User: The target is a HIT domain-containing protein from the Parcubacteria group: MSCIFCKIVKKEIPSDVVYEDEEILGFKDVNPEAPVHLLFVPKKHIEWTDKLSEKDLFFLAKLLSIAKKVAIEKNIFKACKFIFNVGNTGDILHIHLHLLGGWKEKIPRHNI

The starting minibinder is: MKHIDFEKLDKKLKKVFGAKPKTLFFYVDGKIIYLEIDGKEMAKAEEFTQEDLYEVLKLFHKLQ

How does it sit on the target?

Advisor: Every structure and outcome here is computed, with no measurement behind it. The binder's first strand pairs with a target strand, with backbone hydrogen bonds from L24, F26 and V28 to target F84, F82 and C80. Its second helix lies against the target helix bearing L57, A61 and L64.

User: The first candidate is Y27R. On the binder's first strand, Y27 touches target K81, I107 and R109 and hydrogen-bonds to the I107 backbone. Would the edit tighten or loosen the predicted grip?

Advisor: Tighten it, in the model, so Y27R becomes the incumbent, the design to build on and beat. R27 keeps only the contact with target K81, which leaves the gain unexplained.

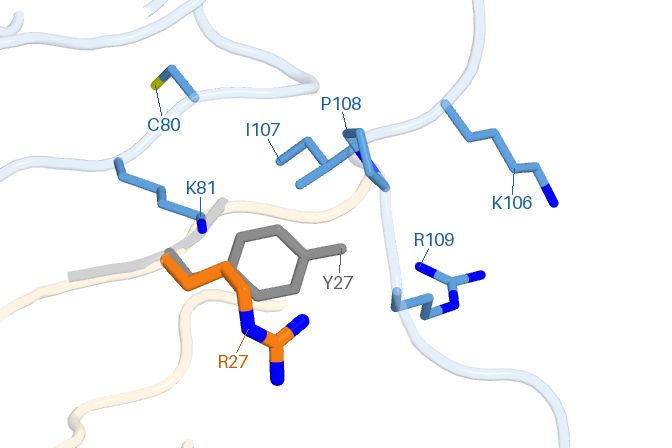
Y27R near target K81, I107 and R109, with the old side chain gray, the new one orange and target residues blue. Throughout, dashed lines are the polar contacts of just the one model drawn; some don't hold up in repeat predictions, and the text doesn't count them.

User: Binder F60, on the second helix, rests on target V86. Does F60W represent an improvement in predicted binding?

Advisor: No; computed binding is neither better nor worse, and F60 stays. The larger ring also reaches target W48, but losses elsewhere, including binder L24's packing against target F84, may offset that.

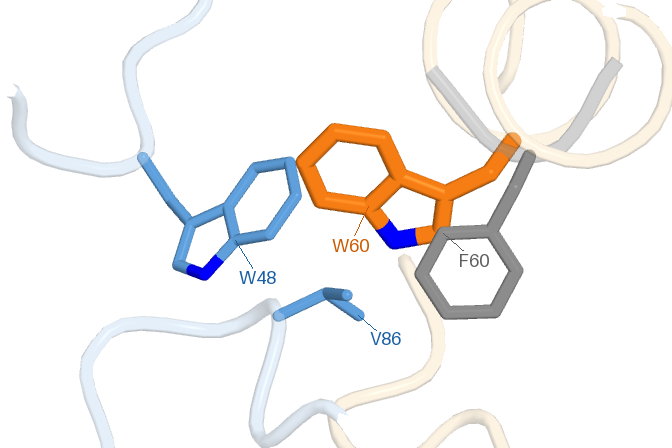
F60W beside target W48 and V86.

User: Binder strand residue V28 nestles among target F77, K78, C80 and F82. Helical Q50 meets target F58, A61 and K62, hydrogen-bonding to the F58 backbone. Is V28Q+Q50K expected to hold on as well as the incumbent?

Advisor: No, it is predicted to hold on less well and is dropped. Q28 keeps its backbone bond but stops packing against target C80 and F82, while K50 loses the hydrogen bond. A polar amide may suit that greasy patch poorly, though either edit could be responsible.

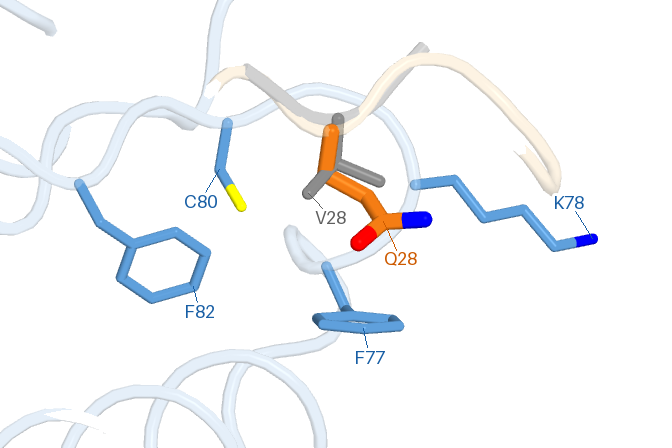
V28Q among target F77, K78, C80 and F82.

User: Binder L24 lies against target F84 and pairs with its backbone, while loop residue G30 bonds to the backbone of target K78. Would L24D+G30N be predicted to bind better or worse than the incumbent?

Advisor: Far worse, by prediction, and neither edit is kept. No reliable bound arrangement emerges. Burying a charge against phenylalanine is a plausible cause, but so is losing glycine's backbone freedom.

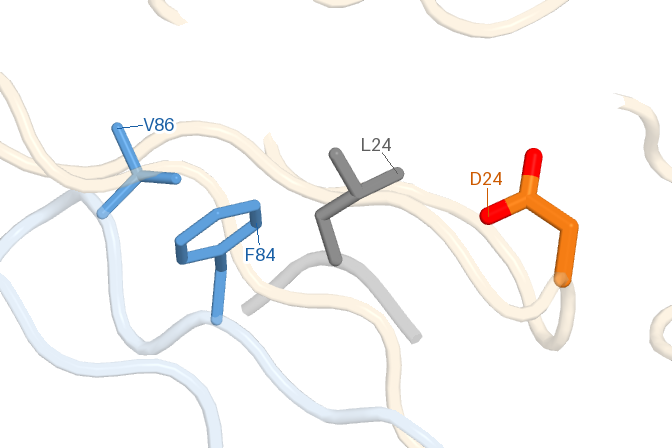
L24D laid onto the earlier design's pose, with target F84 and V86.

User: K22, in a binder loop, touches target T89 and bonds to the V86 backbone. How does K22Y change predicted affinity?

Advisor: It probably lowers it, so K22 stays. Y22 keeps the backbone bond and leans on target V86, while binder F60 loses its contact there. The new ring may simply displace a useful neighbour.

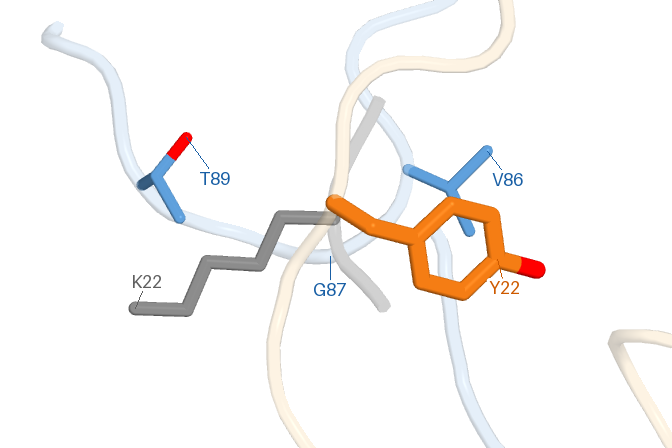
K22Y near target V86, G87 and T89.

User: Binder F25, on the first strand, touches target I83, and loop residue F48 hydrogen-bonds through its backbone to target K68. Would F25V+F48I tighten or loosen the modelled grip?

Advisor: Tighten it greatly, the prediction says, and both edits join the incumbent. Those contacts persist and binder Q50 leaves target F58, which hardly explains the gain. Valine's preference for strands might help, but neither edit can be credited alone.

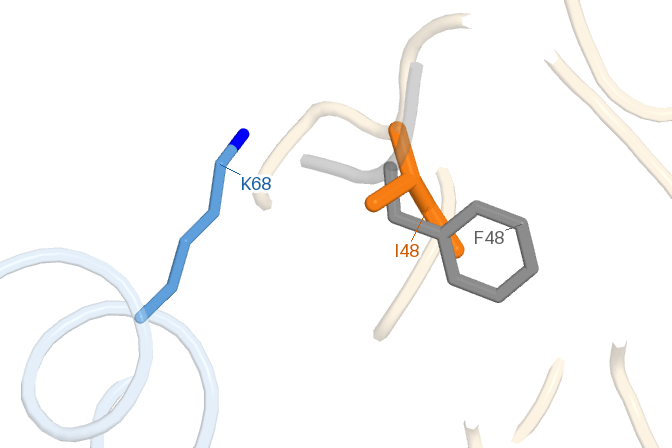
F48I beside target K68.

User: Binder L24 still sits against target F84, paired with its backbone. Is L24Q expected to hold on as well as before?

Advisor: No, its computed hold is far weaker, and L24 remains. The binder can no longer be placed with confidence. Since a neutral polar residue does this alone, the site probably needs a hydrophobic side chain, which also fits the aspartate candidate.

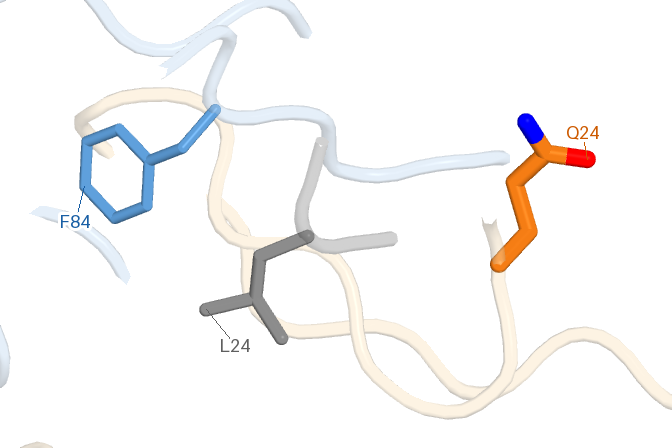
L24Q laid onto the earlier design's pose, with target F84.

User: Binder K22 meets target T89 and the V86 backbone, and R27 rests on target K81. Would K22M+R27W be predicted to bind better or worse?

Advisor: Worse than the incumbent in the model, so both are discarded. M22 keeps the backbone bond but leaves target T89, W27 still touches target K81, and binder F26 loses target L64. Each edit removes a positive charge, which may matter, but their effects cannot be separated.

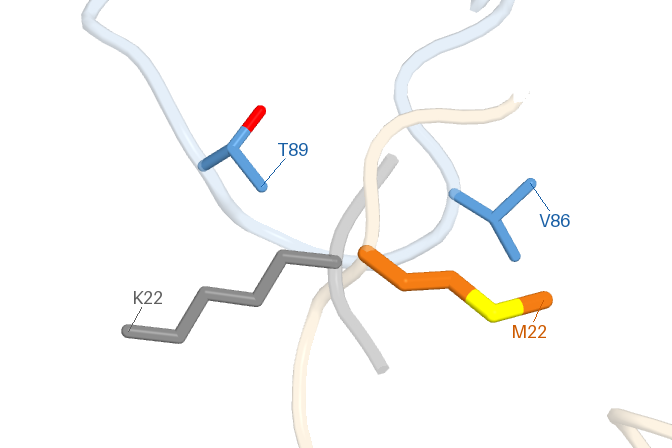
K22M near target V86 and T89.

User: How does R27D, replacing that same arginine against target K81, change predicted affinity?

Advisor: It probably lowers it sharply, so R27 stays. D27 still touches target K81 and even forms a salt bridge with it, so the contacts do not explain the drop. Aspartate is a poor strand former and might unsettle the pairing. An attractive charge pair guarantees nothing.

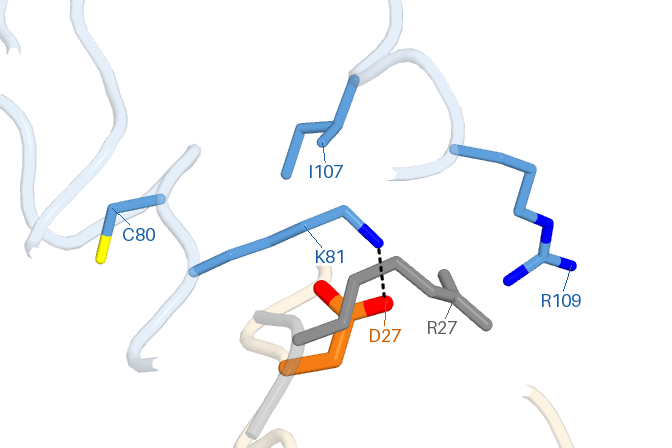
R27D with target C80, K81, I107 and R109.

User: Q64, at the binder's tail, only grazes target V86. Does Q64H represent an improvement in modelled binding?

Advisor: No; it is predicted to be about level, and Q64 stays. H64 settles against target V86, but a contact from a chain end that is probably mobile may be worth little.

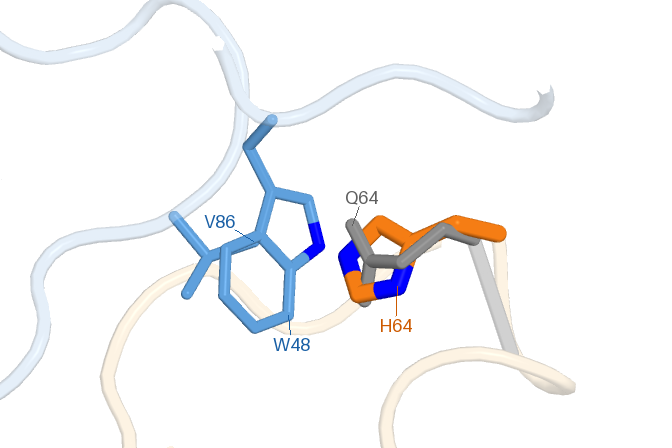
Q64H near target W48 and V86.

User: L53, on the binder's second helix, contacts target A61 and L64. Is L53F expected to hold on as well as before?

Advisor: Yes, and even better by prediction, so it enters the incumbent. F53 keeps both contacts and adds target S65. Binder L57 also reaches target L64, and binder H61 bonds to the target L52 backbone, although binder T23 loses its bond to target N85. The larger ring probably fills the space between the helices more fully.

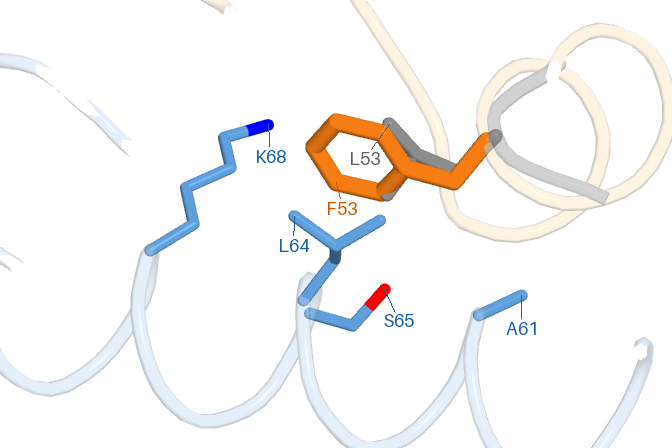
L53F against target A61, L64, S65 and K68.

User: D29, ending the binder's first strand, brushes target K78. Would D29Y tighten or loosen the predicted grip?

Advisor: Neither, likely, and D29 is retained. Y29 reaches target I107, and binder V28 picks up target F82. Packing at the rim may bury too little surface to matter.

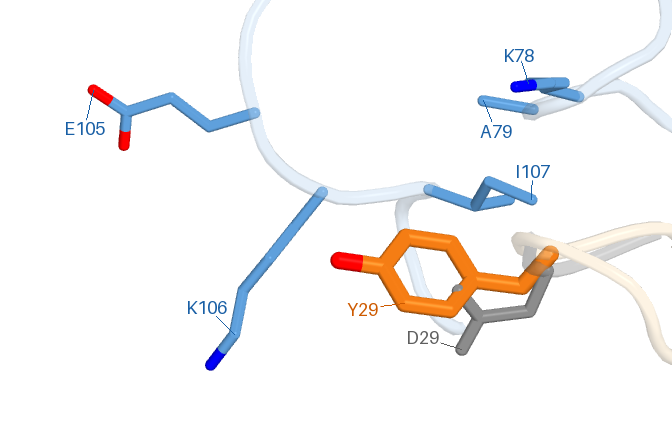
D29Y near target K78, A79 and I107.

User: Binder loop residue I4 has no lasting contact with the target. Would I4F be predicted to bind better or worse?

Advisor: Neither; it comes out about the same, so I4 stays. F4 makes no lasting contact either, probably lying too far from the interface for its bulk to help.

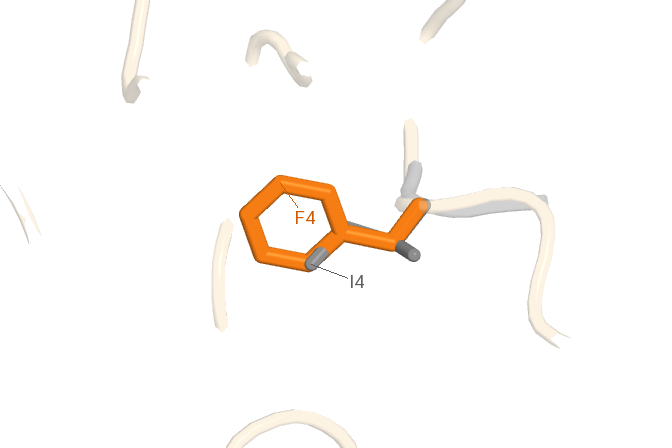
I4F, with no target residue close enough to draw.

User: Binder Q50 now lies against A61, K62 and S65 of the target helix. How does Q50E change computed affinity?

Advisor: It probably leaves it unchanged, and Q50 stays. E50 keeps those contacts and adds a hydrogen bond to target S65, perhaps only repaying the cost of taking water away from its charge.

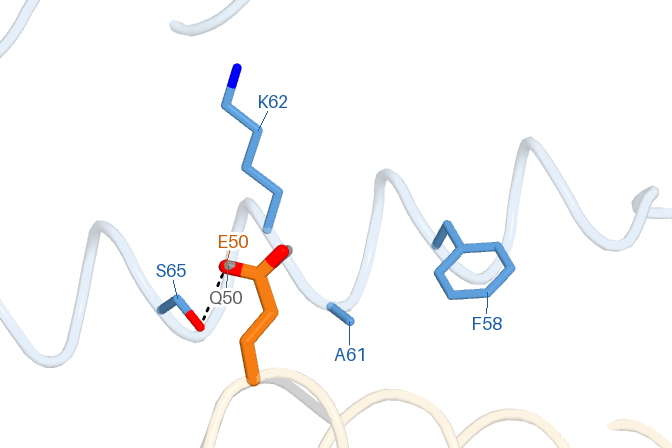
Q50E with target F58, A61, K62 and S65.

User: Binder strand residue T23 now only skims target I83, F84 and N85, as Q64 does target D50 and V86. Does T23N+Q64R represent an improvement in predicted binding?

Advisor: No; modelled binding is much the same, and neither edit is adopted. N23 rests on target N85 and R64 on target V86, but these polar side chains may be just as comfortable in water.

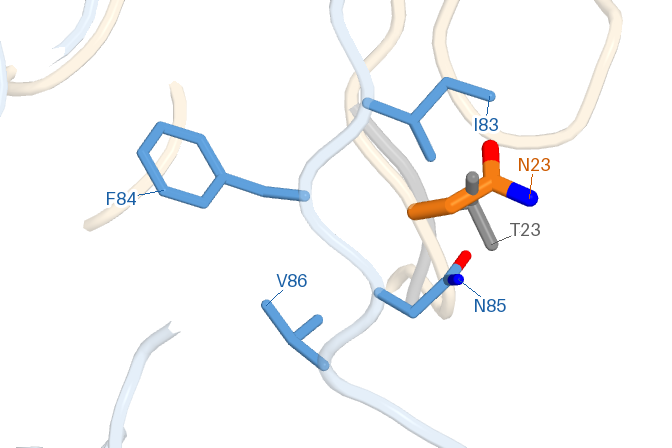
T23N beside target I83, F84, N85 and V86.

User: Binder F60 still touches target V86. Is F60Y expected to hold on as well as the incumbent?

Advisor: Yes, just as well in the model, so F60 stays. Y60 keeps that contact. Together with the tryptophan result, this suggests that any of these aromatic rings can cover the valine.

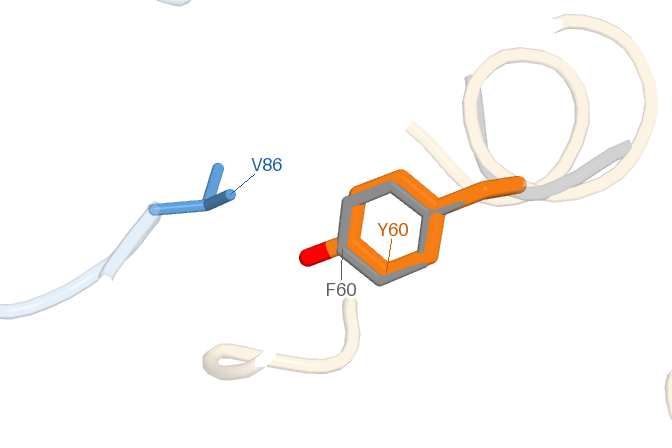
F60Y beside target V86.

User: Which design is best overall, and what does this target want?

Advisor: The best carries F25V+Y27R+F48I+L53F and is predicted to bind far better than the start, in a confidently modelled complex: MKHIDFEKLDKKLKKVFGAKPKTLVFRVDGKIIYLEIDGKEMAKAEEITQEDFYEVLKLFHKLQ

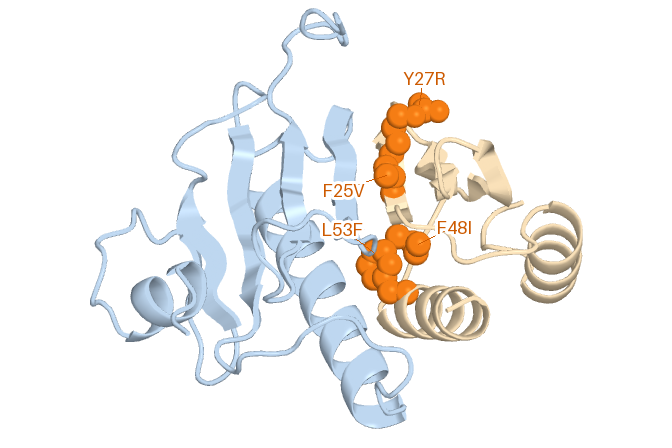
The whole final complex, with the target pale blue, the binder pale orange and side chains that differ from the start as orange spheres.

The predictions favor a binder strand paired along target C80 to F84, with backbone bonds from binder K22 and G30 securing its ends. Its hydrophobic side chains cover hydrophobic target surface: binder L24 on target F84, F26 on target L64 and F82, and V28 on target F77 and C80. Arginine fares best of those tried at binder position 27, and V25 and I48 are favored as a pair, though contacts explain neither preference.

On the binder helix, they favor phenylalanine over leucine at 53, against target A61, L64 and S65, with binder Y54, L57 and H61 completing that face. Binder position 60 accepts any aromatic tried, and 50 takes glutamine or glutamate.

They disfavor, above all, a polar residue at binder position 24 and aspartate at 27, followed by tyrosine at 22. V28Q, Q50K, G30N, K22M and R27W are suspect, but only on evidence from paired edits. Extra contacts at the rim or tail bring little predicted benefit.